A glutamate near the start of a helix sits amid this binding site, with more glutamates, an arginine and some hydrophobic side chains around it. The target is a GNAT family N-acetyltransferase from Viridibacillus, and the binder is an antibody Fv. Every structure here is predicted, and every binding outcome is inferred from those models rather than measured.

Target sequence: MSINKREYKIYKVSIENIESVISLRLPLLKELGEIKSHEEELIIVKSTREYLEKALVNKEFKSYVAEINGEVVSIGIMVIFRRPPYLENLQGIEAYILNMYTVHEHRGNGLGRRILENITEESKLNGAKRIWLHASEDGKYLYEKM

Starting Fv: VH: DVQLQESGPSLVKPSQTLSLTCSVTGDSITDYQWSWIRKFPGNRLEYMGYVYYLGGTNYNPSLKSRISITRDTSKNQYYLDLNSVTTEDTATYYCANLYKAYWGQGTLVTVSA VL: DIVLTQSPATLSVTPGNSVSLSCRASQSIDEFVHWYQQKSHESPRLLIKYTNDLMSGIPSRFSGSGSGTDFTLSINSVETEDFGMYFCQQVDSLPLTFGGGTKLEIK

Computed backbone of the complex, before any changes:
Amino acid sequence: MSINKREYKIYKVSIENIESVISLRLPLLKELGEIKSHEEELIIVKSTREYLEKALVNKEFKSYVAEINGEVVSIGIMVIFRRPPYLENLQGIEAYILNMYTVHEHRGNGLGRRILENITEESKLNGAKRIWLHASEDGKYLYEKM
Amino acid sequence: DVQLQESGPSLVKPSQTLSLTCSVTGDSITDYQWSWIRKFPGNRLEYMGYVYYLGGTNYNPSLKSRISITRDTSKNQYYLDLNSVTTEDTATYYCANLYKAYWGQGTLVTVSA
Amino acid sequence: DIVLTQSPATLSVTPGNSVSLSCRASQSIDEFVHWYQQKSHESPRLLIKYTNDLMSGIPSRFSGSGSGTDFTLSINSVETEDFGMYFCQQVDSLPLTFGGGTKLEIK
């Protein structure tokens, strides 16, 4: 039965929600074959947490999540970085979008696109002149229009 | 419904270890961050630390190496150990999931000779 | 540590009047502020998360605003059940920190 009563809220990730970032990132990494053992999982979780604790404070890491009934079900991640300037980008600011993931039960509800819209606007507000995407076929159209 | 319940002694002598248990029903402690917060006389709230995925922890630096937060996912419980307590550690102790806005009722622990 | 300074420490108000409670951060914390209410002998109750997102079940007379370092909790037409302690909390950086609180009491 399809019930049109699902009301998702989109939130910007804060330091209190780091575990939702890690928990939604792990299934993706396992699907890609990047994690093959419990020991490797422990290493990645620890390193990711240390990164996030610094990167959120430094405003280098931006992420949006979709939440319903108190549960996080979709995520998108963007990192902002500086590179050597060039004529089209004298500030050298660029963004990289990764970890676009929605749990299976909630796919098909437009969450990925809503999150990507927030991330794209965030990148522009932070001065990024180019957005890089390491994602599925669905995501590559967006970065080409930047 | 999710419920968090603190349990443990209400009186602890100085230099001993304060040990508390948080029993969680209605949700699993496997995911998210599960915290200990305390409120001192005078209404000052202090974040003490949390335990998270695979037993990782974050501690308030103000507690240095005195604090330990652990968990037992098979019992759906997590624990606070605060070593070498003094009268300054007298407070109401809460377990909480701050992201989901779940709080226990709090338990007063008095540190007194 | 990020210090949150709440003012006033005590606010006396006649029911029916409106009030504003201040929370100031020692550095920018974007919109990452939560507001709690705590009545005597109760646990803290989350009213507003992320500056202005009112929690389900909280009366609409509560609202939040601000950004960066200056944040405000507003209560329109205070009711007798609103008296108690109010705390802000930052969720920008670890360790998480709380403000010193504002006591809202009947005038």
């Amino acid at each position: 039965m399809s019930i049109n009563k699902r009301e998702y809220k989109i939130y910007k990730v804060s330091i209190e929600n780091i575990e939702s970032v890690i928990s939604l990132r792990l299934p993706l990494l396992k699907e890609l074959g990047e994690i093959k053992s419990h020991e490797e999982e422990l290493i990645i979780v620890k390193s990711t947490r240390e990164y996030l604790e610094k990167a959120l404070v430094n405003k280098e890491f931006k992420s949006y999540v979709a939440e319903i009934n108190g549960e996080v079900v979709s995520i998108g991640i963007m990192v902002i970085f500086r590179r050597p300037p060039y004529l089209e980008n004298l500030q050298g600011i660029e963004a990289y979008i990764l970890n676009m993931y929605t749990v299976h039960e909630h796919r098909g509800n437009g969450l990925g696109r809503r999150i990507l819209e927030n991330i794209t606007e965030e990148s522009k507000l932070n001065g990024a002149k180019r957005i890089w995407l390491h994602a599925s076929e669905d995501g590559k159209y967006l970065y080409e229009k930047m | 419904d999710v419920q968090l319940q603190e349990s443990g002694p209400s009186l602890v002598k100085p230099s001993q270890t304060l040990s508390l248990t948080c029993s969680v029903t209605g949700d699993s402690i496997t995911d998210y961050q599960w915290s200990w917060i305390r409120k001192f006389p005078g209404n000052r709230l202090e974040y003490m630390g949390y335990v998270y995925y695979l037993g990782g922890t974050n501690y308030n630096p103000s507690l240095k190496s005195r604090i330990s937060i652990t968990r037992d996912t098979s019992k759906n419980q997590y624990y606070l150990d605060l070593n070498s307590v003094t009268t300054e550690d007298t407070a109401t102790y809460y377990c909480a999931n701050l992201y989901k806005a779940y709080w226990g009722q709090g338990t007063l622990v008095t540190v007194s000779a | 540590d990020i210090v949150l300074t709440q003012s006033p420490a005590t606010l006396s108000v006649t029911p029916g009047n409106s009030v504003s409670l201040s929370c100031r951060a020692s550095q920018s914390i974007d919109e990452f502020v939560h507001w709690y209410q705590q009545k005597s002998h109760e646990s803290p109750r989350l009213l507003i998360k992320y500056t202005n997102d009112l929690m389900s079940g909280i009366p609409s007379r509560f609202s939040g605003s601000g950004s960066g370092t200056d944040f405000t909790l507003s209560i329109n037409s205070v009711e007798t059940e609103d008296f108690g302690m109010y705390f802000c909390q930052q969720v920008d950086s670890l360790p998480l920190t709380f403000g010193g609180g504002t006591k809202l009491e009947i005038k």

Numbering runs sequentially along each chain, with no antibody scheme. Binder residues are marked heavy or light, and all others belong to the target. Initially, the heavy chain meets that glutamate, E19, along with R49, E67 and E71, while the light chain covers Y11 through E16. Each design is made from, and compared with, the best so far, called the reference.

## Design 1

What does heavy Y32K, in CDR-H1, do to binding?

It is predicted to improve binding and becomes the reference. Tyrosine hydrogen-bonds to target E71 and the V72 backbone, whereas lysine only grazes E19. These contacts do not explain the gain, though a positive charge may suit such acidic surroundings.

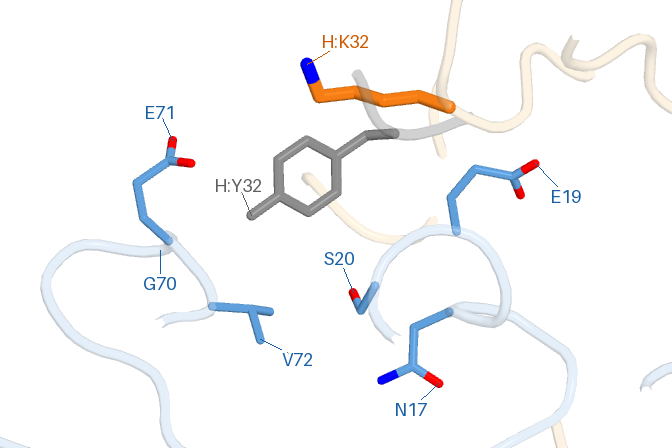
Heavy Y32K, with the old side chain gray, the new one orange, and target residues including E19, E71 and V72 blue. Here and below, any dashes link polar atoms that lie close in one sampled model; the discussion ignores those that don't recur across predictions.

## Design 2

How do two serines fare, heavy Q33S in CDR-H1 and light E31S in CDR-L1?

Predicted binding is essentially unchanged, so neither is kept. In the reference, heavy Q33 lies against target E19 and R49 and hydrogen-bonds to R49. Serine bonds to E19 instead, perhaps an even trade. The light swap gives up only a faint contact with K12.

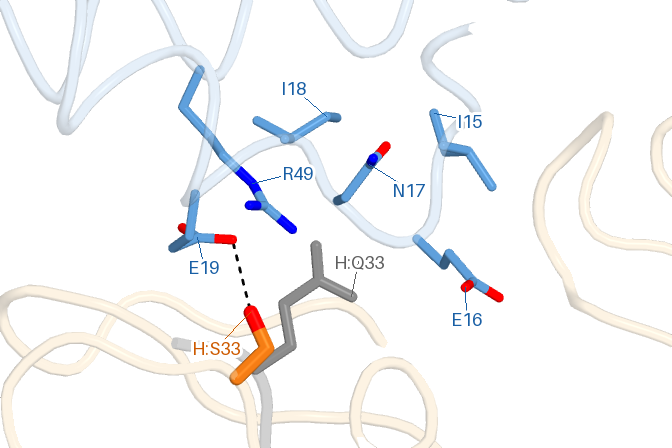
Heavy Q33S with target E16, I18, E19 and R49.

## Design 3

What happens when light D53G removes a CDR-L2 side chain?

The swap is predicted to be tolerated, and the reference stands. Aspartate forms a salt bridge with target K9 and both touches and hydrogen-bonds to Y11, while glycine makes no lasting contact. Those interactions apparently contribute little on balance.

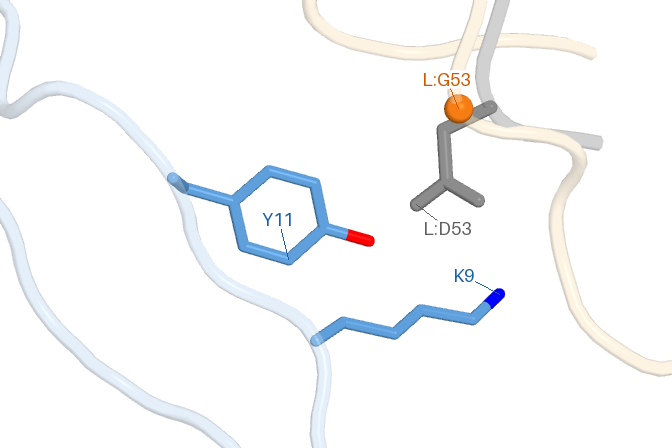
Light D53G beside target K9 and Y11.

## Design 4

What is the effect of heavy Y99R in CDR-H3?

Predicted binding is improved, and the swap carries forward. Tyrosine rests against target E16 and N17, with hydrogen bonds to N17 and E67. Arginine replaces these with a salt bridge to E67, suggesting that this acidic patch prefers a complementary charge to a ring.

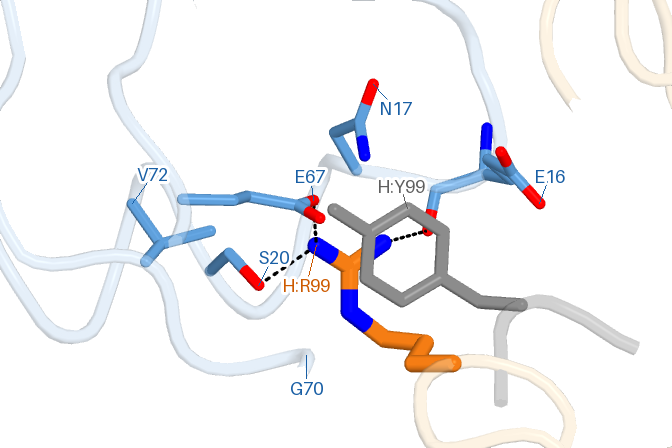
Heavy Y99R among target E16, N17, S20 and E67.

## Design 5

Does heavy Q33I, a hydrophobic swap in CDR-H1, help or hurt?

It is predicted to impair binding and is set aside. Glutamine now only brushes target E16 and E19, while isoleucine presses against E19. Covering a carboxylate without supplying a polar partner may be costly in this pose.

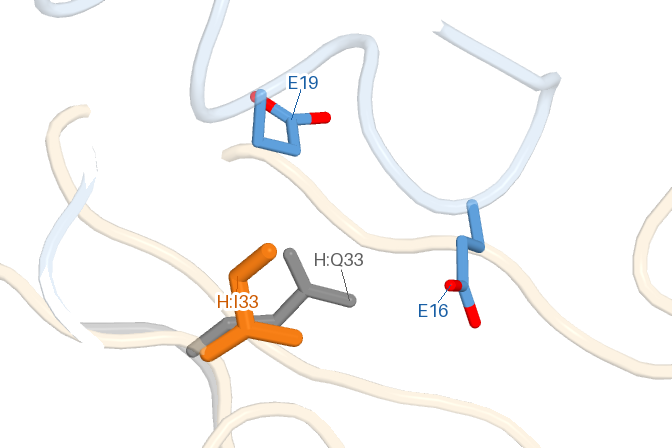
Heavy Q33I next to target E16 and E19.

## Design 6

What comes of pairing heavy L54D in CDR-H2 with light L94Y in CDR-L3?

The pair is predicted to be advantageous and gives the new reference. Heavy L54 lies on target E41, L42 and V45, whereas aspartate meets V45 and K46 and forms a salt bridge with R49. Light Y94 retains leucine's contact with I15 and adds a hydrogen bond to its backbone. Either new polar interaction could account for the gain.

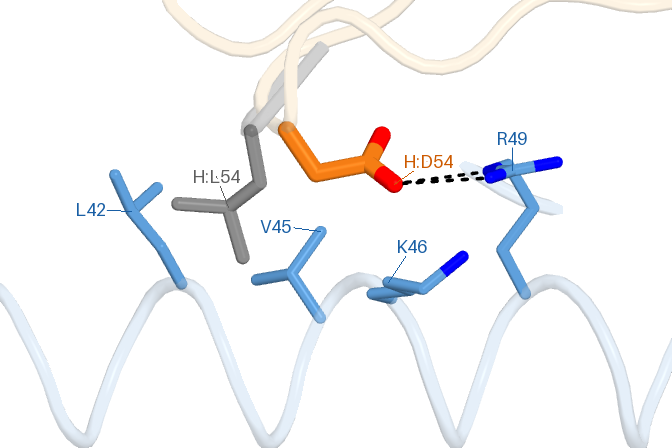
Heavy L54D near target V45, K46 and R49, with the old binder superimposed on the new pose.

## Design 7

What if heavy R99E reverses a charge in CDR-H3?

Predicted binding is sharply reduced, so arginine stays. In the current reference it forms salt bridges with both target E19 and E67. Glutamate can hydrogen-bond to N17 and S20, but it loses both bridges and is probably repelled by those acids.

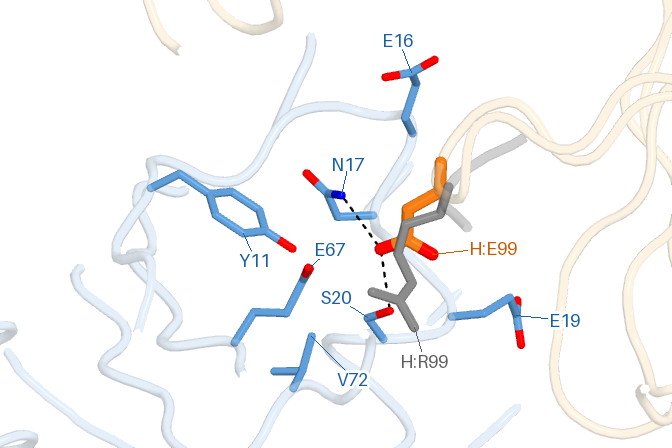
Heavy R99E with target N17, E19, S20 and E67.

## Design 8

How does binding respond to heavy D31S in CDR-H1 plus heavy Y52S in CDR-H2?

Together they are predicted to be very damaging, and both are dropped. Heavy D31 has only a marginal contact with target E19 to lose. Heavy Y52, however, spans E19, I22, V45 and R49. Serine there still touches E19 and hydrogen-bonds to R49 but leaves the hydrophobic pair. That loss is the likelier cause, although this design cannot separate the swaps.

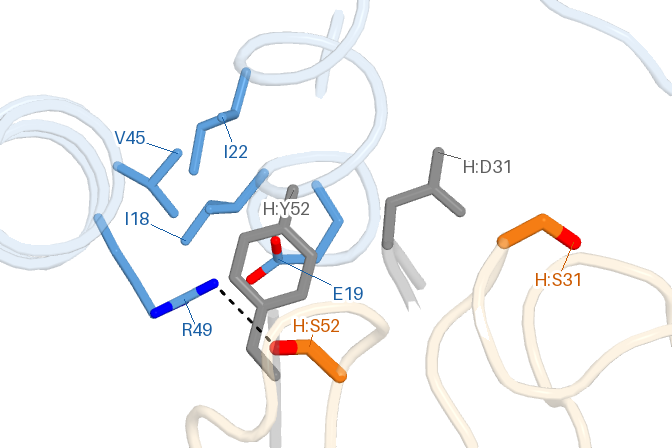
Heavy Y52S and heavy D31S with target E19, I22, V45 and R49.

## Design 9

What does heavy Q33I do when joined by heavy K100R in CDR-H3?

This combination is predicted to improve binding, and both swaps enter the reference. Isoleucine nestles against target I18 and E19, keeping a hydrogen bond from its own backbone to E19. Heavy K100 bonds to the G70 backbone and pairs with E71, whereas arginine merely skims both, and heavy R99 takes up a bond to G70. Isoleucine alone reduces predicted binding in design 5, so either its partner swap or the changed reference may matter.

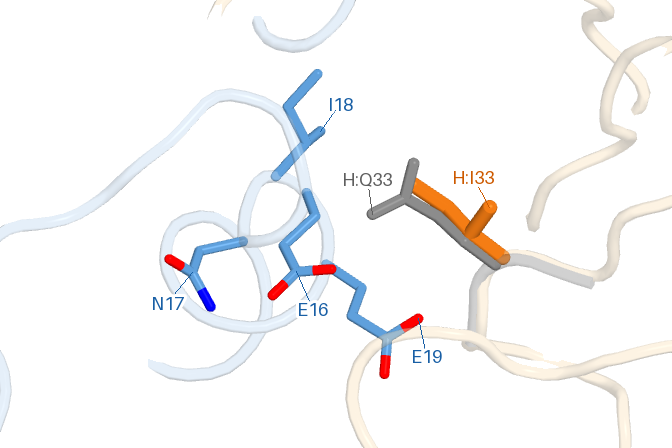
Heavy Q33I alongside target E16, N17, I18 and E19.

## Design 10

What follows from heavy G56Y in CDR-H2 with heavy R99T in CDR-H3?

They are predicted to impair binding severely and are discarded. Where glycine scarcely reaches target R49, tyrosine lies against it and hydrogen-bonds to E53. Threonine, though, touches only E16, giving up arginine's bonds to E19, S20, E67 and G70. That loss plausibly outweighs anything the new ring offers.

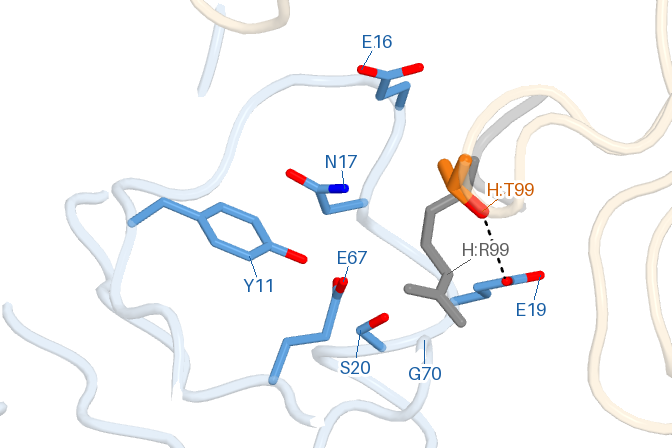
Heavy R99T near target E16, E19, S20 and E67.

## Design 11

How does CDR-H3 take heavy N97S together with heavy R99P?

Predicted binding is greatly reduced, leaving the reference in place. Neither new residue keeps a stable hold on the target. Asparagine has just a glancing contact with E19 to lose, so the missing arginine salt bridges seem more important. Proline may also distort the loop.

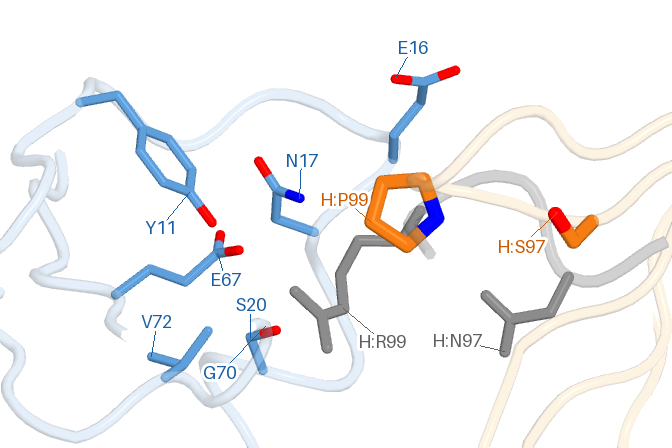
Heavy R99P and heavy N97S with target N17, S20, E67 and G70.

## Design 12

What about heavy I33V in CDR-H1 with heavy T57N in CDR-H2?

The pair is predicted to be tolerated but is not adopted. Valine loses isoleucine's packing against target I18 and E19 while preserving the backbone hydrogen bond to E19. Heavy T57 hardly meets R49, whereas asparagine bonds to it through the backbone. The loss and gain may cancel, or both may be minor.

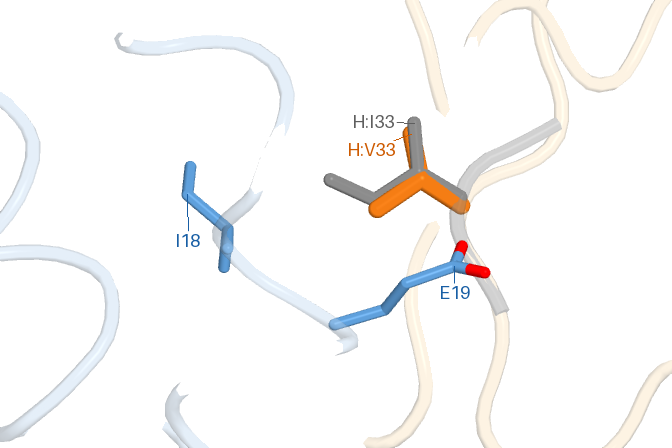
Heavy I33V beside target I18 and E19.

## Design 13

What does heavy Y52G, in CDR-H2, do alone?

It is predicted to be highly damaging, and tyrosine remains. Glycine loses all the ring's contacts with target E19, I22, V45 and R49, and neighbouring heavy Y53 stops packing against H38 and E41. Together with design 8, this suggests that the spot needs a large side chain to fill it.

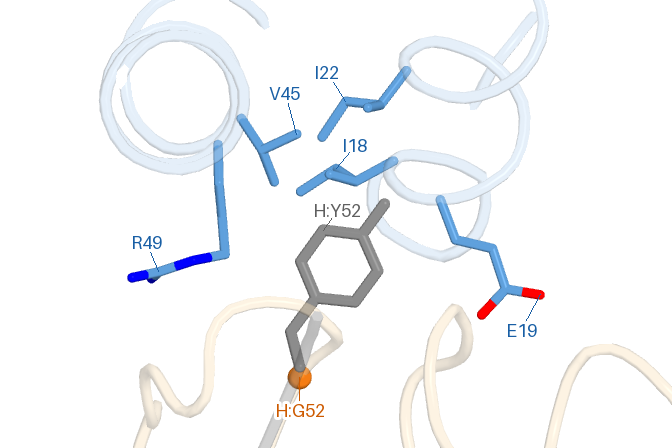
Heavy Y52G facing target E19, I22, V45 and R49.

## Design 14

How do heavy K32R in CDR-H1 and light Y50L in CDR-L2 compare with the reference?

Predicted binding is about the same, and neither carries forward. Arginine keeps lysine's charge and its contact with target E19. Leucine stays against Y11 but lacks tyrosine's hydrogen bonds to S14, E16 and N17. These may be dispensable, or offset by new backbone hydrogen bonds elsewhere.

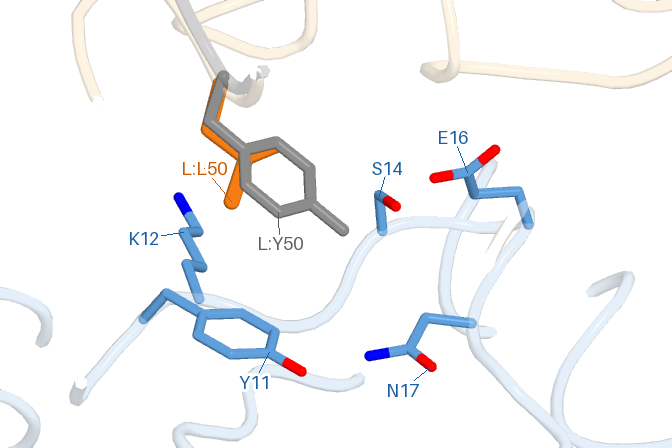
Light Y50L with target Y11, S14, E16 and N17.

## Design 15

What results from heavy R100L in CDR-H3?

Predicted binding is much reduced, and the swap is rejected. Arginine only grazes target G70 and E71, and leucine has no persistent contact, so direct contacts explain little. Losing a positive charge near an acidic surface may matter, as may a shift in pose: heavy K32 and heavy I33 also lose contacts with E19.

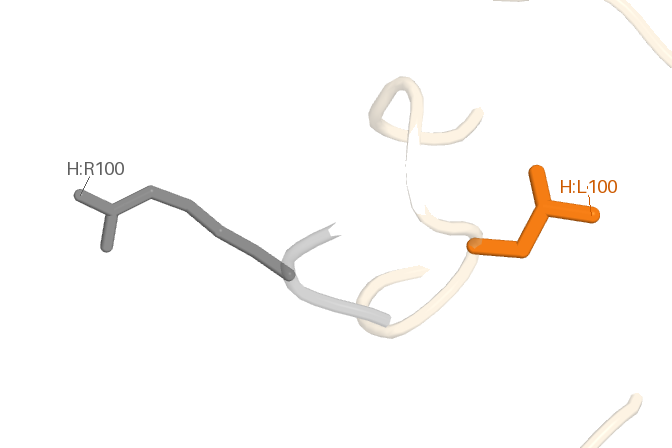
Heavy R100L, with the old binder superimposed on the new pose and no target residue near enough to draw.

## What the target wants

Design 9 is the best overall, with a confidently modelled interface and predicted binding far better than at the start. It carries heavy Y32K, Q33I, L54D, Y99R and K100R, plus light L94Y.

Its sequence: VH: DVQLQESGPSLVKPSQTLSLTCSVTGDSITDKIWSWIRKFPGNRLEYMGYVYYDGGTNYNPSLKSRISITRDTSKNQYYLDLNSVTTEDTATYYCANLRRAYWGQGTLVTVSA VL: DIVLTQSPATLSVTPGNSVSLSCRASQSIDEFVHWYQQKSHESPRLLIKYTNDLMSGIPSRFSGSGSGTDFTLSINSVETEDFGMYFCQQVDSYPLTFGGGTKLEIK

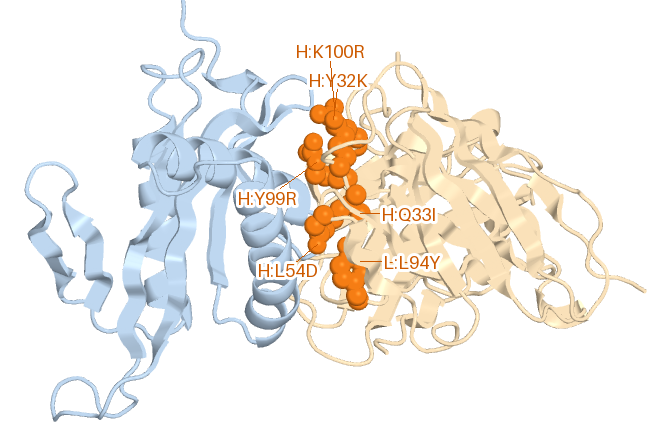
The whole final complex, with the target pale blue, the binder pale orange and side chains that differ from the start as orange spheres.

The predictions favor positive charge facing target E19, E67 and E71. Arginine at heavy 99 is the clearest case, bridging E19 and E67. Basic residues also suit heavy 32 and heavy 100, despite their sparse contacts.

They also favor a large ring at heavy 52, covering target I22 and V45. Aspartate at heavy 54, paired with R49, and tyrosine at light 94, against I15, are supported only as a pair. The preference at heavy 33 appears to depend on context, while light 31, light 50 and light 53 seem more forgiving.

The models argue against shrinking heavy 52, putting leucine at heavy 100, or placing an acid at heavy 99. Threonine and proline there also look unfavorable, though each is tested only alongside another swap.